A nanobody against a papain-like domain from Blepharisma stoltei

A lone lysine sits in a strand of this binding site, among hydrophobic side chains and glycines that leave the backbone accessible. It belongs to the target, a peptidase C1A papain C-terminal domain-containing protein from Blepharisma stoltei, possibly represented here by just one domain. All structures and outcomes below were predicted computationally, and none was tested experimentally.

Target sequence: MRYYKAASFYTLSKPASIQAEVLQNGPIEVSFQVYQDFYAYKSGVYKHTTGKLVSRHSAKIIGWGAQGETNYWIVANSWGDTWGMNGYFWIAFGDYGINNTGVAGLPAV

Starting nanobody: QVQLQESGGGLVQAGSSLRLACAATGSTSNINLMGWYRQAPGKQRGMVAIIFSSGGTLYADSVKGRFTISRDNAKNTVYLQMNSLKPEDTATYYCHAVSSRNPSSYNDLRFYWGQGTQVTVSS

Predicted complex (target, then binder):
């Protein structure tokens, strides 16, 4: 499936909207702010504690979960399967810009 | 195409055990992970446990030490052993799989859900 949904975009800012999209159409590309300590991420829900902002990075949300009162996305990274949790990471809803995909909806006119 | 079929749900007393199974059929050679999510009435669907093709596992904090995920690679089947069940474990449990034909490509990720199996834990 090389090209299937490229012509249809919309902004996904509400967690329920992102969850519905993932359940219906599969993994969704998101971008977020990357800090230096993210490169050393190993496990758990990522929180920035040290280092400077480096860049924005794209990754794909594949699912979600909860840890205590924190809802988090399960996200596939592209840095190989020895980084993080077998190439995946967790990040709380809304942290570091991740709920904002920057996608405009298809104009009605 | 991957199809997922859950089994092993039911009604049990608190403190009991259940074992869920999820069989994957179809184009299963490129599955990167399988796992279990659950959804209680009025709540969002959330991760319970994930097992990667490499054998690594992830668990929700609420089930650590009580639930164990495992995989039979020859059968493409994932199991969830649920011990010391509590009423708050009552939910529909969904099998989940992610596959890719190219692990380095986001455009090749495929996402699959089963139809769910009910687990009810009474006090």
């Amino acid at each position: 499936m090389r090209y299937y949904k490229a012509a249809s975009f919309y902004t996904l800012s509400k967690p329920a909207s992102i969850q519905a999209e993932v359940l219906q159409n599969g993994p969704i590309e998101v971008s977020f702010q990357v800090y230096q300590d993210f490169y050393a991420y190993k496990s758990g829900v990522y929180k920035h504690t040290t280092g400077k902002l480096v860049s924005r990075h794209s990754a794909k949300i594949i699912g979600w979960g909860a840890q205590g009162e924190t809802n988090y996305w399960i996200v596939a990274n592209s840095w190989g399967d020895t980084w993080g949790m077998n190439g995946y990471f967790w990040i709380a809803f809304g942290d570091y810009g991740i709920n904002n995909t920057g996608v405009a909806g298809l104009p009605a006119v | 195409q991957v199809q997922l079929q859950e089994s092993g749900g039911g009604l049990v007393q608190a403190g009991s055990s259940l074992r869920l199974a999820c069989a994957a059929t179809g184009s299963t050679s490129n599955i990167n992970l399988m796992g279990w999510y659950r959804q209680a009435p009025g709540k969002q669907r959330g991760m319970v446990a994930i097992i990667f093709s490499s054998g690594g596992t992830l668990y929700a904090d609420s089930v650590k030490g009580r639930f164990t995920i495992s995989r039979d690679n020859a059968k493409n089947t994932v199991y969830l052993q649920m011990n010391s069940l509590k009423p708050e474990d009552t939910a529909t449990y969904y099998c989940h799989a992610v596959s890719s034909r190219n692990p380095s490509s986001y455009n090749d990720l495929r996402f699959y859900w089963g139809q769910g199996t009910q687990v009810t834990v009474s006090s």

Numbering runs sequentially along each chain, without an antibody scheme. Initially, the nanobody's CDR3 loop lay across that lysine, target K60, and nearby P27. CDR1 and CDR2 met target Y88, with CDR2 also reaching M85, N86 and W90, while the framework rested against target L23 and W64. Each candidate was made from the best design so far and compared with it.

The first candidate, S104E, underperformed in silico. This CDR3 serine had no lasting contact, and glutamate only grazed target S78, W79 and G80, perhaps bringing a charge to the interface with nothing to pair it.

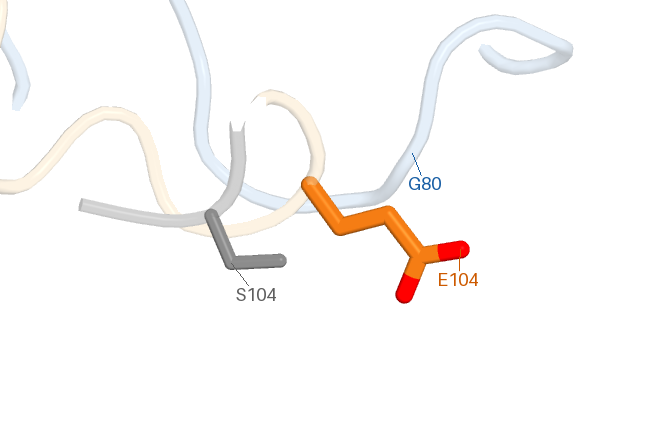
S104E near target G80, with the old side chain gray, the new one orange and the target blue. Here and below, any dashes link polar atoms that lie close in one sampled model; the text follows the consensus of the predictions, so the two can differ.

Y59E, in CDR2, was expected to hurt. Tyrosine had brushed target W90, whereas glutamate made no consistent contact. So faint a loss hardly explains the result.

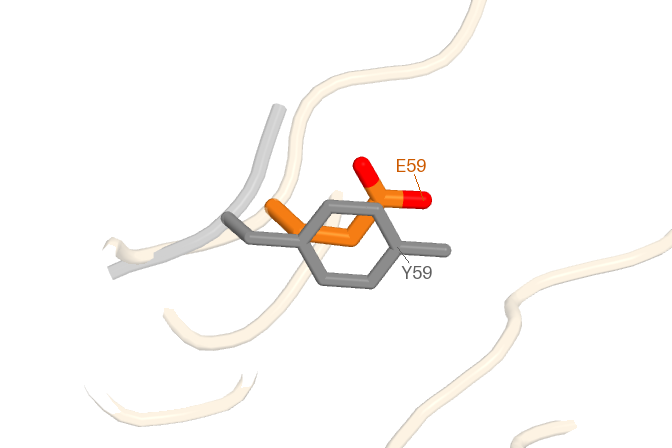
Y59E, with no target residue close enough to draw.

N107E+L109F underperformed badly in silico. In CDR3, N107 had skimmed target K60, and L109 had lain against P27 and K60. Although glutamate might seem a natural partner for lysine, no reliable complex emerged, and either mutation could have been responsible.

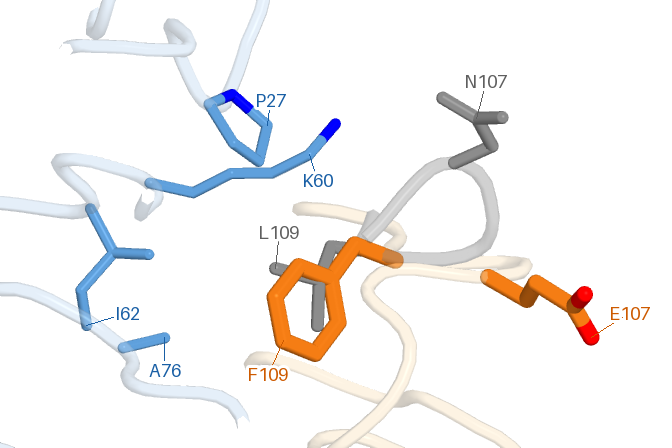
N107E+L109F with target P27, K60, I62 and A76.

T57A made essentially no difference in silico and was not kept. Neither threonine nor alanine at this CDR2 position held a contact with the target.

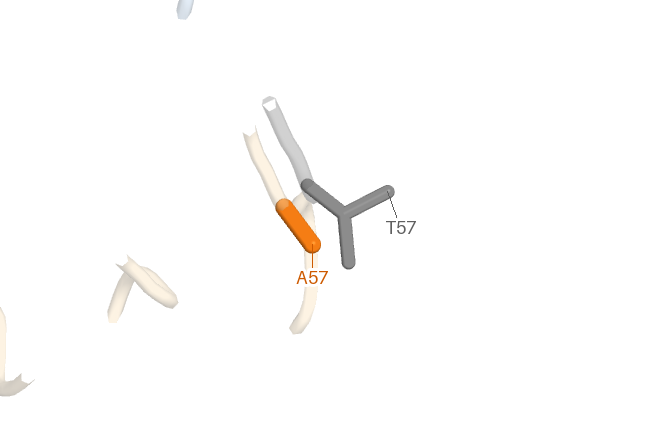
T57A, with no target residue within drawing range.

Y106I+F111L, both in CDR3, was expected to help and became the best design so far. Isoleucine gave up tyrosine's hydrogen bond to the target S58 backbone but reached E29, keeping contact with A59, K60 and S78 and the backbone hydrogen bond to K60. Leucine stayed against target G26 and P27, exchanging V22 for I62. Elsewhere, binder N32 gained a hydrogen bond to target Y88, and binder Y37 one to the W64 backbone. Smaller aliphatic side chains may have let the nanobody settle better, though neither mutation can be credited alone.

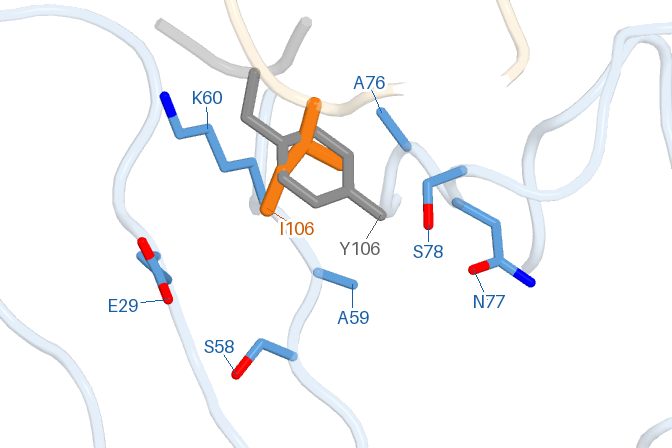
Y106I with target E29, S58, A59, K60, A76, N77 and S78.

L33G was expected to hurt greatly. This CDR1 leucine had rested against the ring of target Y88, which glycine could not reach, and the new hydrogen bonds from binder N32 and Y37 disappeared too. As a single mutation, it suggests that hydrophobic support here steadies the wider interface.

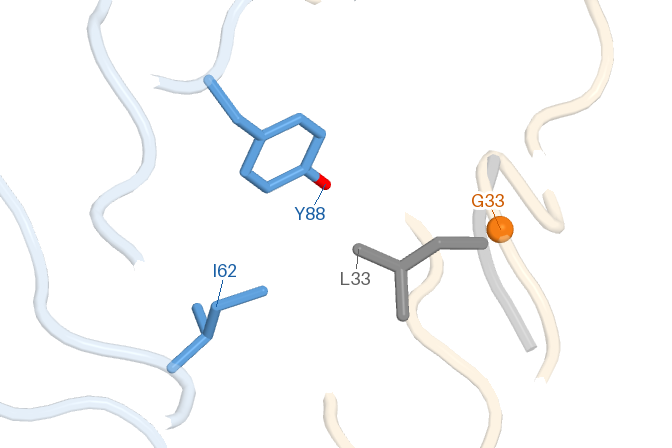
L33G with target I62 and Y88.

S105Q+L111F fell far short in silico. Glutamine lost serine's slight contact with target S78. The restored phenylalanine added target V22 to leucine's partners, yet the hydrogen bonds from binder N32 and Y37 vanished. The ring may have shifted the nanobody, although glutamine could share the blame.

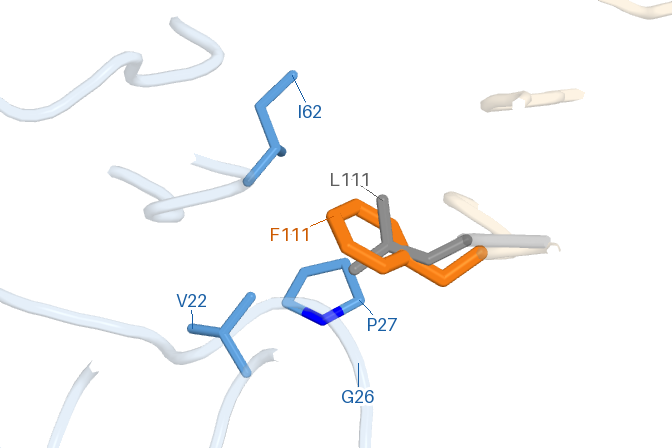
L111F with target V22, G26, P27 and I62.

S54Y+S104G underperformed in silico. In CDR2, tyrosine leaned more fully against target N86 than serine had, while glycine turned a glancing CDR3 contact into backbone hydrogen bonds with target W79 and G80. However, binder P103 lost its hold on target G80, and binder F52 left M85. The rearrangement apparently cost more than it gained.

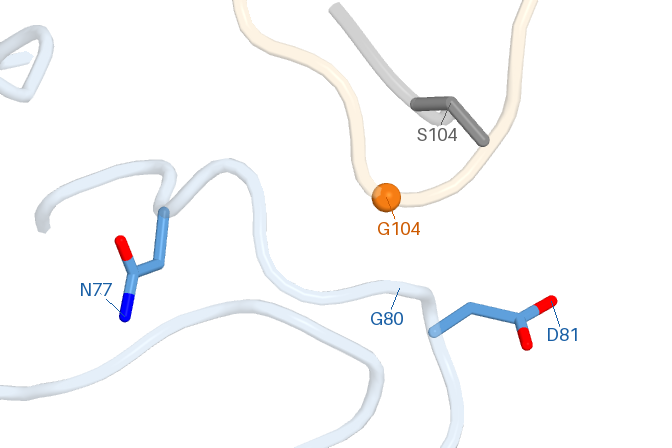
S104G with target N77, G80 and D81, the old binder laid onto the new pose.

N32G+L111R was expected to hurt severely, and no dependable binding arrangement was found. Glycine removed the side chain that hydrogen-bonded to target Y88, while arginine put a charge where leucine had met target G26, P27 and I62. Either could plausibly have disrupted the interface.

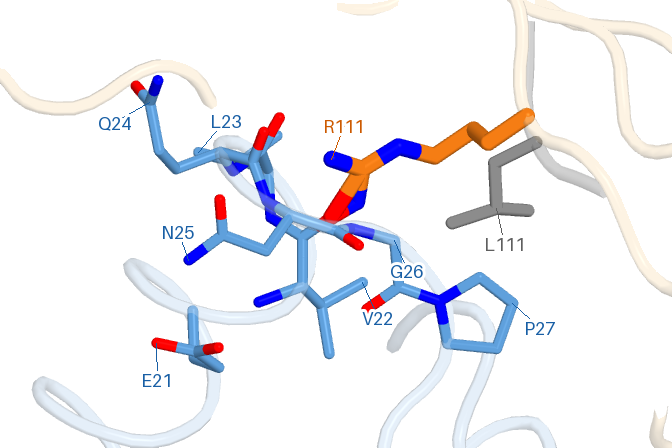
L111R with target E21, V22, L23, Q24, N25, G26 and P27.

L33S+L109D also underperformed by a wide margin in silico, leaving the nanobody's placement uncertain. The leucines had covered target Y88 and target K60 and A76, respectively. Small polar replacements probably sacrificed that nonpolar contact, with no sign of rescue by a salt bridge to the lysine.

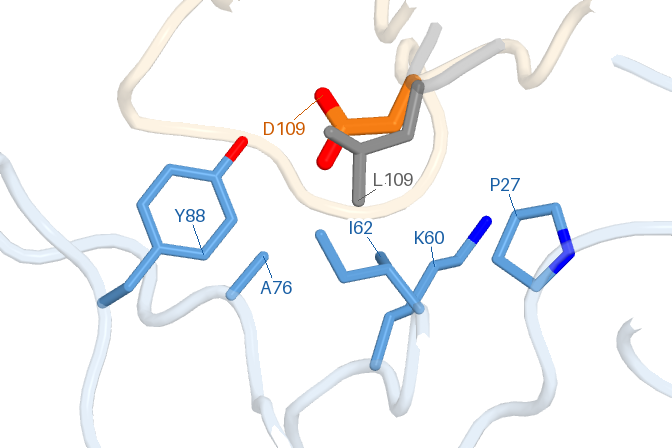
L109D with target P27, K60, I62, A76 and Y88.

For S105N+L111W, the expected harm was large, and no trustworthy complex was obtained. Serine had only brushed target S78, while leucine had fitted against G26, P27 and I62. Tryptophan may have been too bulky there, but its effect was not isolated.

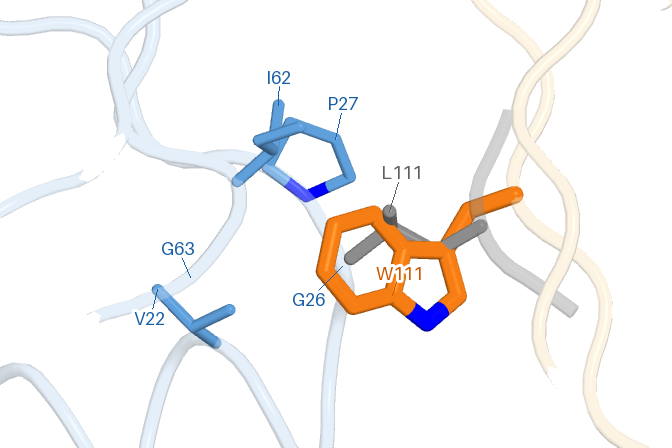
L111W with target V22, G26, P27, I62 and G63.

Y59F+L111Y underperformed heavily in silico. Position 59 stayed clear of the target with either ring. Y111 added contact with target V22 and a hydrogen bond to the I62 backbone, but binder Y37, F52 and V98 lost interactions with target W64, M85 and I62, respectively. A local gain seemingly came at the expense of the overall fit.

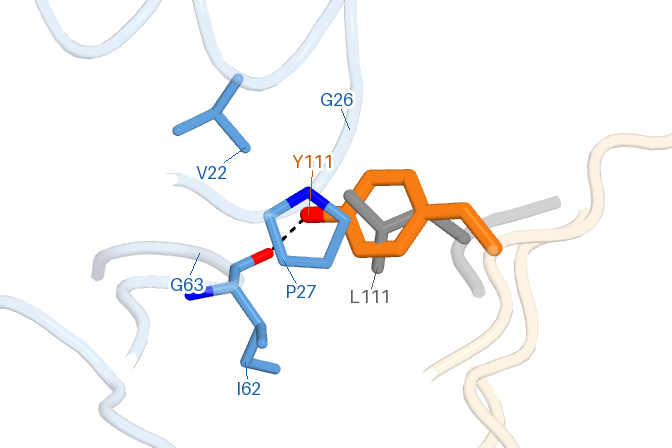
L111Y with target V22, G26, P27, I62 and G63.

R101P+S104E outperformed the best design so far in silico, and both CDR3 mutations were carried forward. Position 101 had no steady contact before or after, glutamate grazed target S78 and G80 as serine had, and binder I106 lost S78. These contacts do not explain the gain. Proline might have stiffened the loop, but since S104E alone had underperformed in the starting design, the changed surroundings could also have mattered.

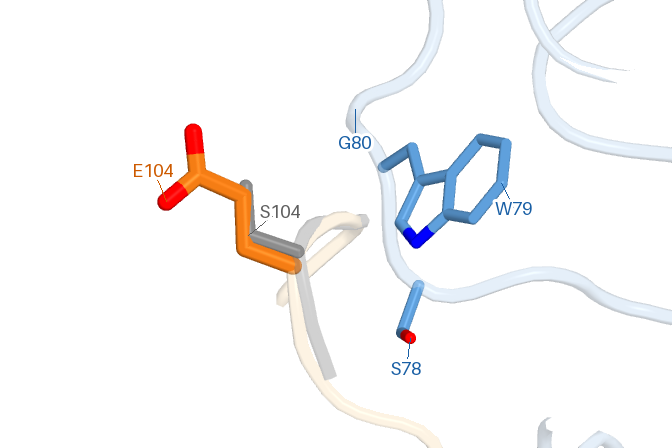
S104E with target S78, W79 and G80.

S105R+I106W was expected to hurt. Arginine lost serine's light touch on target S78. Tryptophan reached S78 and kept A59 and K60, but dropped E29 and S58, and the backbone hydrogen bond to K60 passed to binder N107. Binder N32, H96 and P103 also lost hydrogen bonds, suggesting that the added bulk displaced the loop.

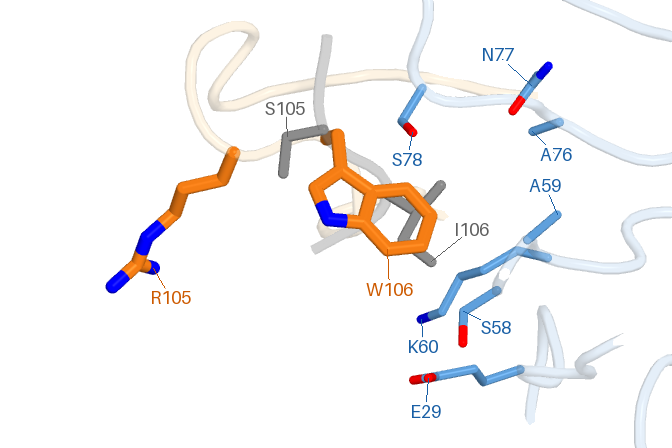
S105R+I106W with target E29, S58, A59, K60, A76, N77 and S78.

N107P+L109F underperformed sharply in silico. Proline skimmed target K60 as asparagine had, while phenylalanine kept A76 but lost leucine's contact with K60. Binder H96 and V98 released target I62, and binder P103 lost its hydrogen bond to G80. Either the ring or the constrained backbone may have distorted CDR3.

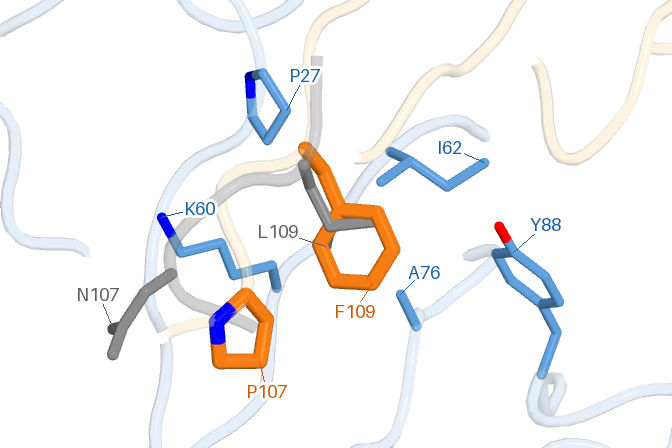
N107P+L109F with target P27, K60, I62, A76 and Y88.

I106Y+L109F was expected to hurt a great deal. Tyrosine met only target S78, losing isoleucine's partners and the backbone hydrogen bond to K60, while phenylalanine retained only A76. Neither position now held the lysine, and binder N32, H96 and P103 lost hydrogen bonds. The two rings probably crowded this stretch.

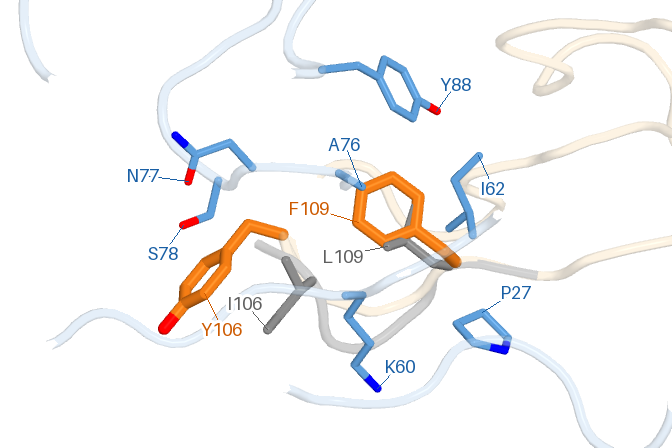
I106Y+L109F with target P27, K60, I62, A76, N77, S78 and Y88.

L58K, in CDR2, outperformed in silico and was kept. Lysine lay against target M85 and W90 as leucine had, and binder S54 gained a backbone hydrogen bond to target N86. Lysine's hydrocarbon stem may have preserved the nonpolar contact while its charged tip faced water.

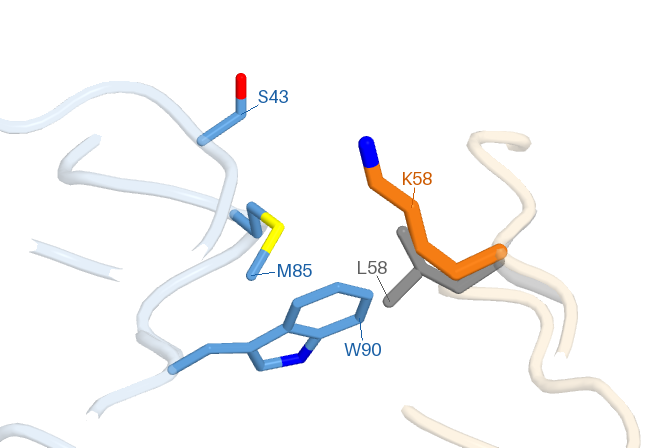
L58K with target S43, M85 and W90.

P103L+L111Y was expected to hurt considerably. L103 kept proline's hold on target G80 and traded its D81 contact for G87, Y88 and a backbone hydrogen bond to W79. Y111 added hydrogen bonds to the target V22 and I62 backbones. Yet binder L109 moved from target K60 and A76 to P27 and I62, and binder S54 lost its new bond. The extra contacts apparently accompanied a less favorable loop position.

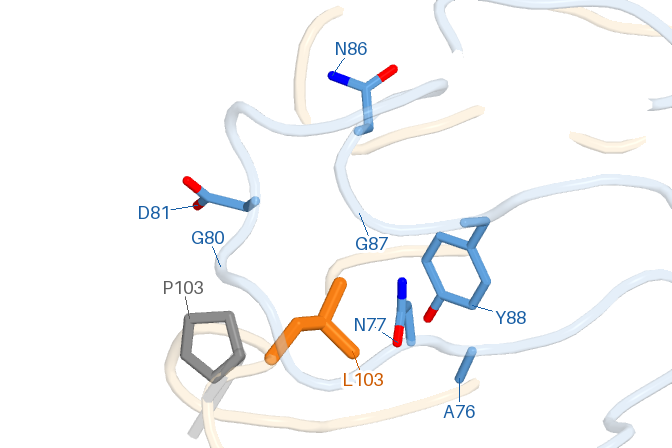
P103L with target A76, N77, G80, D81, N86, G87 and Y88.

The best design overall carried L58K+R101P+S104E+Y106I+F111L. It far outperformed the starting nanobody in silico, with a confidently predicted interface.

Final nanobody: QVQLQESGGGLVQAGSSLRLACAATGSTSNINLMGWYRQAPGKQRGMVAIIFSSGGTKYADSVKGRFTISRDNAKNTVYLQMNSLKPEDTATYYCHAVSSPNPESINDLRLYWGQGTQVTVSS

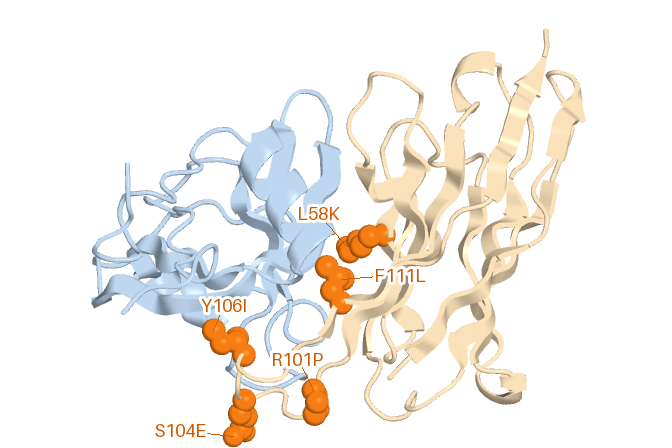
The final complex, with the target pale blue, the binder pale orange and side chains differing from the start as orange spheres.

For this target, the predictions favor medium-sized aliphatic side chains in CDR3: I106 against target E29, A59 and K60, L109 against K60 and A76, and L111 against G26 and P27. Every candidate that put an aromatic or charged residue in place of these underperformed, though each carried a second mutation. Backbone hydrogen bonds helped hold the modelled loop, from binder I106 to target K60 and binder P103 to G80, alongside the bond from binder H96 to the I62 backbone.

At target Y88, the predictions favor hydrophobic L33, the best-isolated requirement, with N32 supplying a hydrogen bond and F52 an aromatic neighbor. They also favor lysine at binder position 58 over target M85 and W90, with small polar S53 and S54 bonding to N86. Framework residues Y37, R45 and W113, never varied, covered target W64 and L23. The changes to avoid are stripping the side chain beside Y88, enlarging the CDR3 contacts, and pursuing an extra local hydrogen bond that unsettles the rest of the predicted interface.